# Substitutions in a minibinder against the putative mRNA interferase YoeB

The starting design was a 70-residue helical minibinder that lay with its third helix across the helices and N-terminal strand of its target, the putative mRNA interferase YoeB from Bacteroidota. All structures and binding verdicts were computed from models, not measured.

Target sequence: MSFSVNYTEKFVEDLKKHKKSGQKQLLSKVERFVTECLENPRIGTGKPEQLKHRKVETWSREINKQHRLVYEIESDDILFLSAWGHYDDK

Starting design: VDLEALKKRLARAAERLARKDDTEEFERKFDEIVRKQDLTPEESRELDRFKPKLLKLANVLMAIRKIMNQ

Predicted structure:
């Protein structure tokens, strides 16, 4: 319980796309992931996985098969970047 | 005091109050709960640093819930 959370405009836009497609349950998953990240961003539900080849420590959690939550960790700060699509740069 | 249990109690209060979209009420509730505790000066300083982190959590949760309810 020692992390400060913030988000980007893209994160908000991505959540609005999920709402528009009628998938409100995905928004509830994102709420759970955000809450877990306050305590520890590297442990929790959604199979947290560190992404390779990033200048800033970057993690993802599975929202569903098609979409992942992506966020950066710097010191005790977390920035939620996106919640739509699947990255290919493993 | 059991500082980790207190932090968890405060985090759950922040989650509930994010549903009401009322950060001023969160600040009052936080202060009310903390005031009732017998804290050392160091415990008090740690909770002062924790409070703004809980406010940021509440803001993110409110933003998500706003989208859910549109």

Along binder helix 3, L57, V60, L61, A63, I64, I67 and M68 covered a largely nonpolar surface that included target Y7, L15, L27, V34 and L38. Binder K53 and K56 hydrogen-bonded to target S2 and S4, respectively, and salt bridges joined binder K53 to target D76 and binder R65 to target E31. From helix 1, binder E15 rested against target T35. Each variant was built on the running best and compared with it.

## K7L/A63L

K7L/A63L, when placed in the running best, seemed unfavorable to predicted binding. Binder position 7 made no stable target contact with either side chain, and L63 lay against target Y7 as alanine had. Binder K53 lost its hydrogen bond to target S2, and I64 exchanged target L15 for V30, suggesting that the bulkier leucine nudged helix 3.

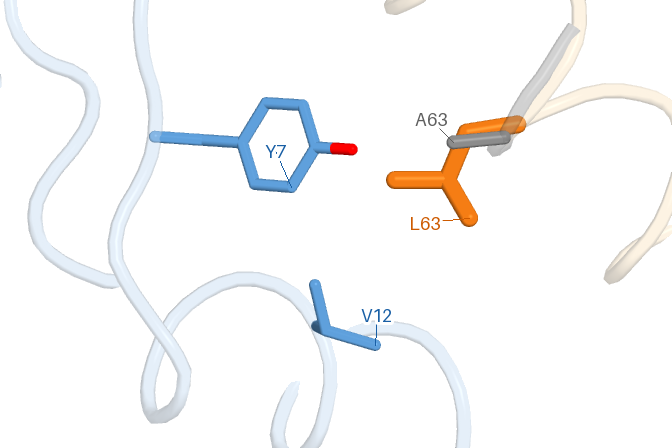
A63L beside target Y7 and V12, with the old side chain in gray, the new one in orange and target residues in blue. In every panel, a dashed line is a polar contact in that particular model; the discussion ignores those that don't recur across predictions.

## K7V/I67D

For K7V/I67D, the computed binding verdict was strongly unfavorable. Binder V7 only grazed target E39. Binder I67 had nestled against target L15, K16 and K19, whereas D67 hydrogen-bonded to target Y7 and touched V12. The binder shifted, and K53 lost its hold on target S2 and S4. A short, charged side chain probably could not replace isoleucine against leucine and the lysines' hydrocarbon stems.

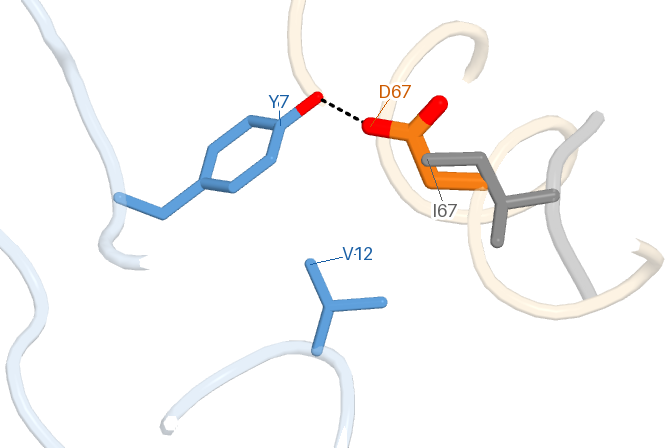
I67D with target Y7 and V12, the old binder overlaid on the new pose.

## F50M/V60L

With F50M/V60L, binding was predicted to be compromised. Binder M50 made only a glancing contact with target S2. L60 kept valine's contacts with target V5, Y7 and V34 and also reached F80, but binder K53 no longer lay against target S2 and F3. The larger residue may have gained its reach at the expense of fit further along the helix.

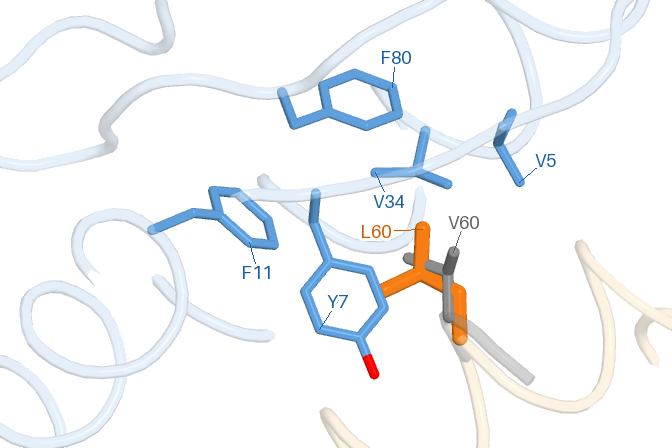
V60L among target V5, Y7, F11, V34 and F80.

## K36A/I67V

The verdict on K36A/I67V was essentially unchanged predicted binding, and the pair was not kept. Binder position 36, on helix 2, stayed out of the interface. V67 retained target L15 and K16 but did not reach K19, so a smaller branched hydrophobe appeared able to do most of isoleucine's work.

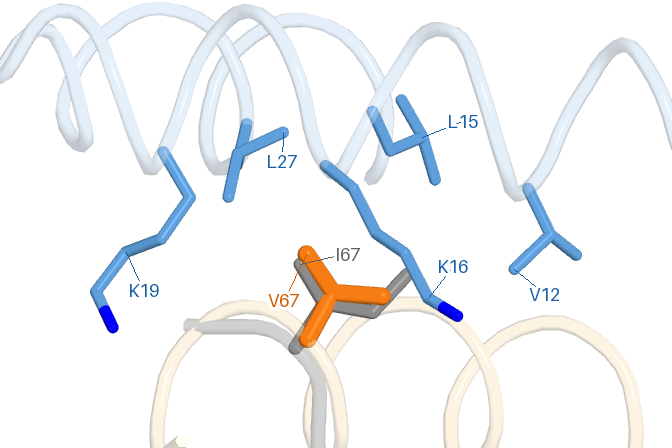
I67V near target L15, K16 and K19.

## A11K/E15A

The A11K/E15A variant underperformed the running best in modeled binding. Binder K11 reached target L38 and E39, where alanine had made no stable contact, while A15 gave up glutamate's contact with target T35. The lysine formed no salt bridge despite its acidic neighbor, and either substitution could have caused the decline.

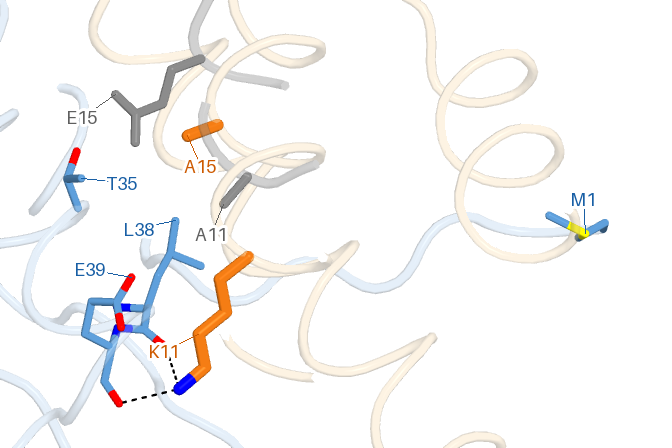
A11K/E15A with target M1, T35, L38 and E39.

## A63Y/R65K

Adding A63Y/R65K was expected to weaken binding. Binder Y63 touched target V12 as well as Y7, and K65 preserved arginine's salt bridge with target E31. However, the binder moved, and K53 parted from target S2 and F3. As with A63L, a large residue at position 63 may have kept helix 3 from seating closely.

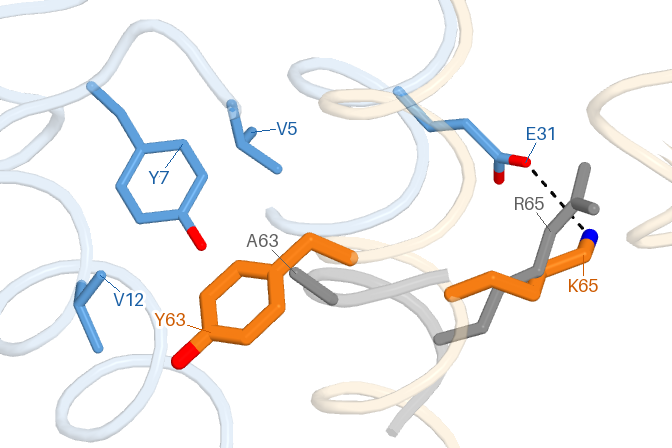
A63Y/R65K with target V5, Y7, V12 and E31.

## K53V/L61V

In the running best, K53V/L61V appeared unfavorable to computed binding. Binder V53 touched target D76 but lacked lysine's salt bridge to it, its hydrogen bond to the target S2 backbone and its packing along S2, F3 and S4. Binder V61 kept target E31 but lost V34. Both shorter side chains surrendered contacts, so both plausibly contributed.

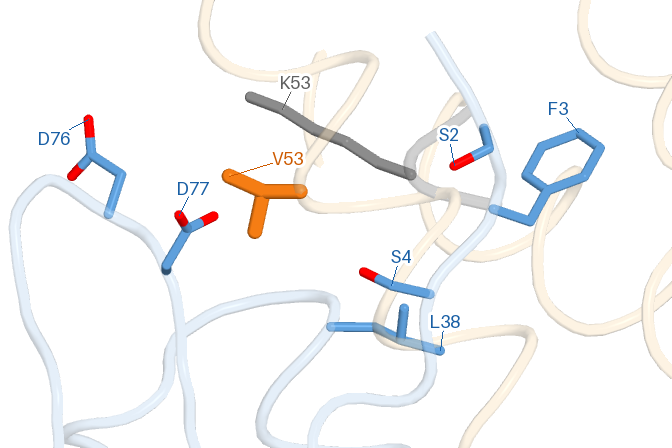
K53V near target S2, F3, S4 and D76.

## A11L/E43Q

For A11L/E43Q, the predicted binding verdict was favorable, and this variant replaced the starting design as the running best. Binder L11 settled against target T35 and E39, which alanine had not reached, while position 43 had no stable target contact before or after. Extra packing from helix 1 was the likelier explanation, although neither substitution was tested alone.

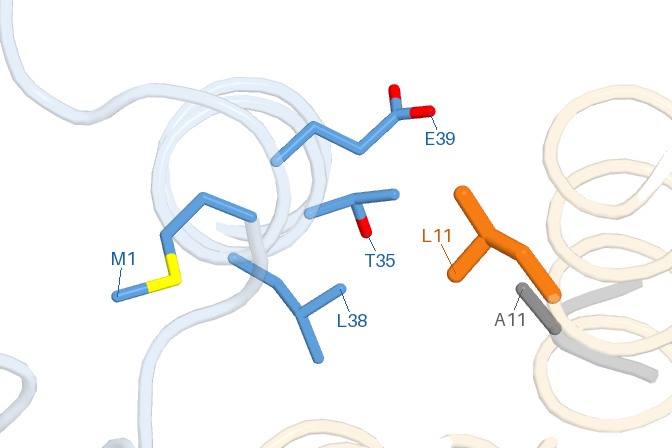
A11L with target M1, T35, L38 and E39.

## L11H/F50D

With L11H/F50D, binding was predicted to be severely compromised. Binder H11 hydrogen-bonded to target E39 and touched M1 but left T35. In the running best, binder F50 lay against target S2 and L38, whereas D50 met only target M1. The salt bridge from binder K53 to target D76 also disappeared. The new hydrogen bond apparently could not repay the loss of that bridge and of nonpolar packing.

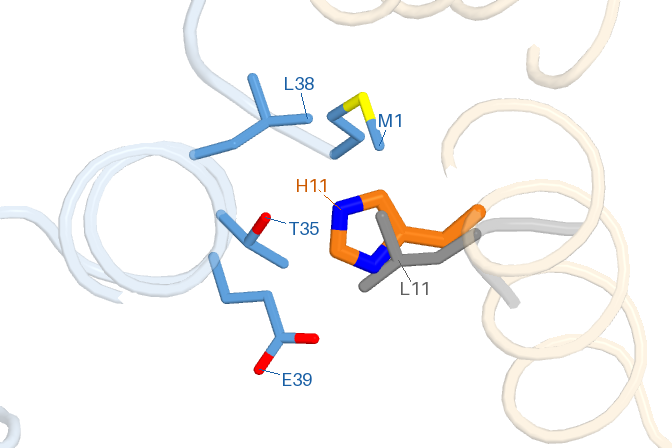
L11H with target M1, T35, L38 and E39.

## I64T/I67H

The computed verdict on I64T/I67H was greatly reduced binding. Binder T64 kept target L15 and E31 but traded F11 for L27, while H67 kept target K16 and K19 but lost L15. Binder K53 again lost its salt bridge. Both substitutions brought polar groups to the nonpolar patch around target L15, where shedding water was probably costly.

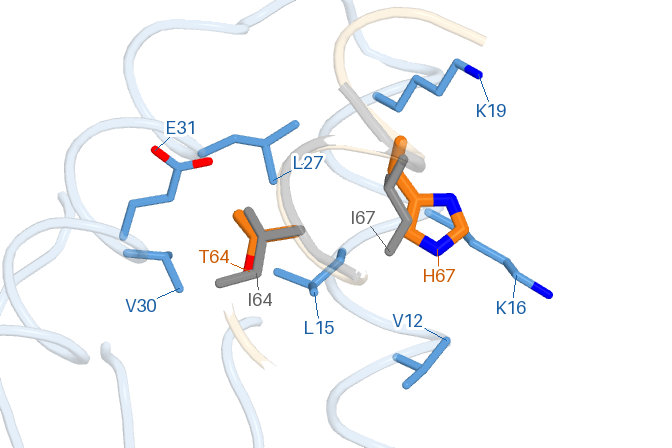
I64T/I67H among target L15, K16, K19, L27 and E31.

## K53Y/M68Q

The K53Y/M68Q variant fell far below the running best in predicted binding. Like valine, binder Y53 merely rested on target D76, without lysine's charge pairing or backbone hydrogen bond, and binder K56 lost its hydrogen bond to target S4. Q68 touched target L27 as methionine had, though with a more polar side chain. The lost contacts pointed mainly to position 53.

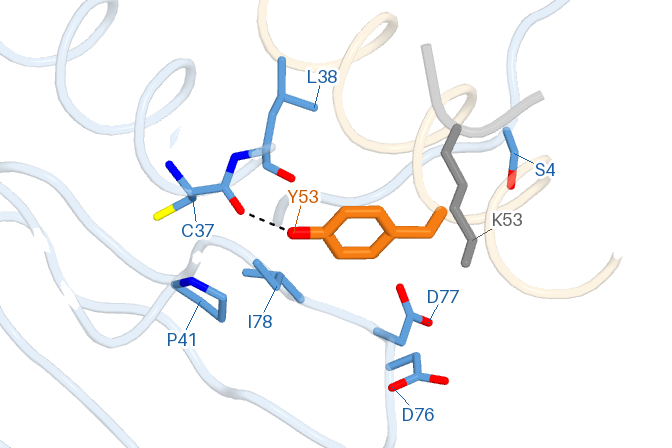
K53Y near target S4, L38 and D76.

## F50Y/R65Q

Adding F50Y/R65Q was expected to tighten binding, and both substitutions were carried forward. Binder Y50 preserved phenylalanine's packing against target S2 and L38. Q65 replaced arginine's salt bridge and packing with a hydrogen bond to the same target residue, E31, and binder E4 came near the like-charged target E39. These contacts did not explain the gain.

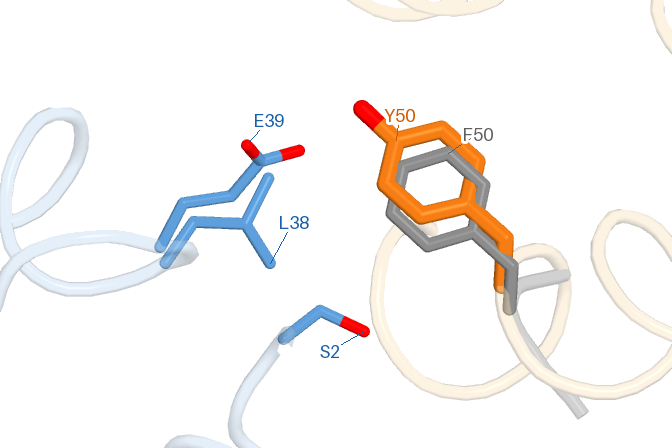
F50Y beside target S2, L38 and E39.

## E15P/N69V

E15P/N69V seemed unfavorable to modeled binding when placed in the running best. Binder P15 lost glutamate's marginal contact with target T35, and position 69 made no lasting target contact in either form. Proline lacks the backbone NH needed for helical hydrogen bonding, so it may have distorted helix 1.

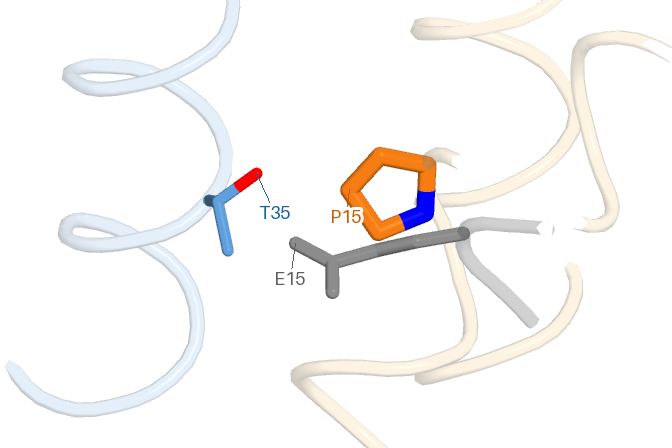
E15P and target T35.

## Y50H/M68F

For Y50H/M68F, the computed binding verdict was unfavorable. Binder H50 stayed on target L38 and now hydrogen-bonded to S2. F68 added target L15, H18 and K19 to methionine's contacts with K24 and L27, while binder I67 lost target K19. The ring may have crowded its neighbor, but the contacts gave no clear cause.

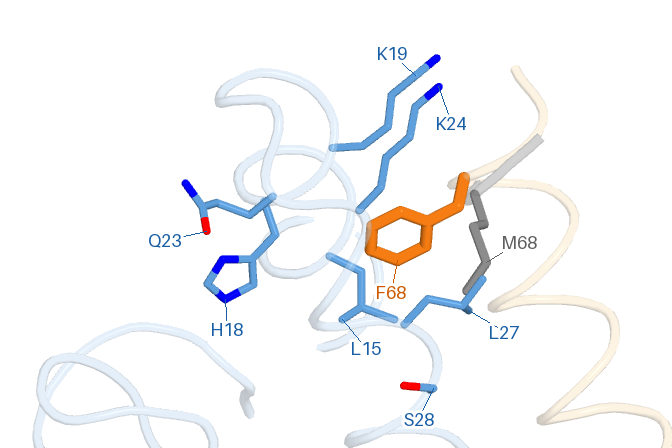
M68F among target L15, H18, K19, K24 and L27.

## E15Q/E25R

With E15Q/E25R, binding was predicted to improve, and the variant became the running best. Binder Q15 brushed target T35 just as glutamate had, and position 25, on helix 2, remained outside the interface. Binder V60 and I64 lost target V5 and F11, respectively, so packing did not account for the result. Removing negative charge may have suited a target face bearing E31 and E39, although the variants containing E15A and E15P had fared worse.

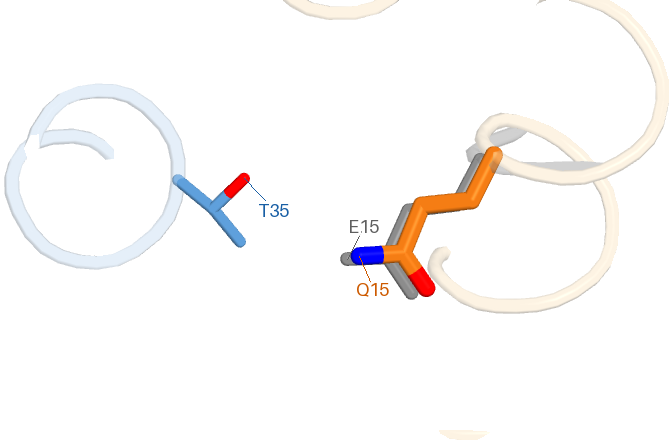
E15Q and target T35.

## L61V/I64M

The verdict on L61V/I64M was reduced predicted binding. Binder V61 touched target E31 as leucine had, M64 added target V30 to L15 and E31, and binder R19 gained a salt bridge with target E31. The contacts left the decline unexplained. Valine's weaker helix preference was one possible cause, consistent with both variants containing L61V.

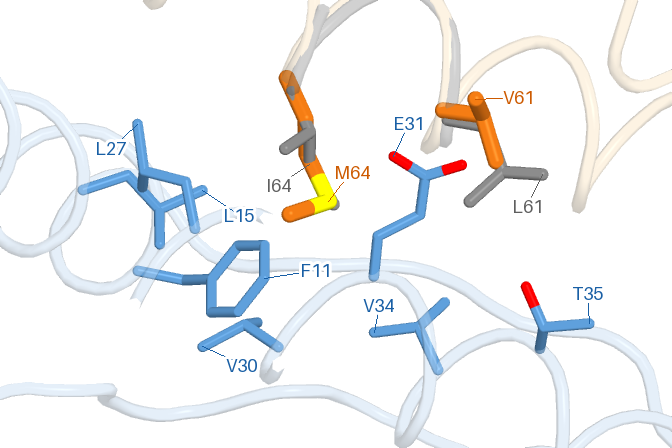
L61V/I64M among target L15, V30, E31 and V34.

## A11L/E15Q/E25R/E43Q/F50Y/R65Q

The overall best design combined A11L/E43Q, F50Y/R65Q and E15Q/E25R. Its predicted binding was far better than that of the starting design, and its interface was modeled with confidence.

Final design: VDLEALKKRLLRAAQRLARKDDTERFERKFDEIVRKQDLTPEQSRELDRYKPKLLKLANVLMAIQKIMNQ

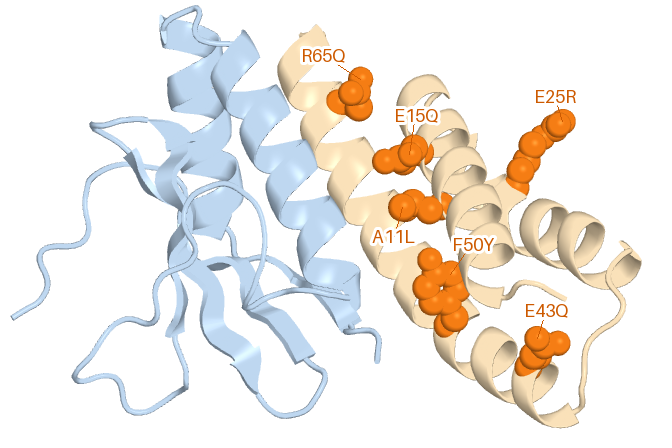
The final complex, with the target in pale blue, the binder in pale orange and side chains that differ from the start as orange spheres.

## What the predictions favored

Because substitutions came in pairs, preferences at single positions remained inferences. Binder helix 3 carried the interface, and the predictions favored keeping its aliphatic face: L57 and V60 around target V34, L61 against target E31, I64 and I67 around target L15, and M68 on target L27, with a small alanine at position 63. Valine was tolerated at binder position 67.

At the margins, the models favored binder K53, which linked the target S2 backbone and D76, alongside K56 bonded to target S4. They also favored binder Y50 over target L38, L11 against target T35, and glutamine at positions 15 and 65. A salt bridge from binder position 65 to target E31 appeared dispensable.

The binder changes to avoid, by these predictions, were replacing K53, enlarging positions 60, 63 or 68, shortening L61, putting proline in helix 1, and placing aspartate at position 50 or polar residues at 64, 67 or 68. Larger side chains on helix 3 often touched more of the target without improving predicted binding.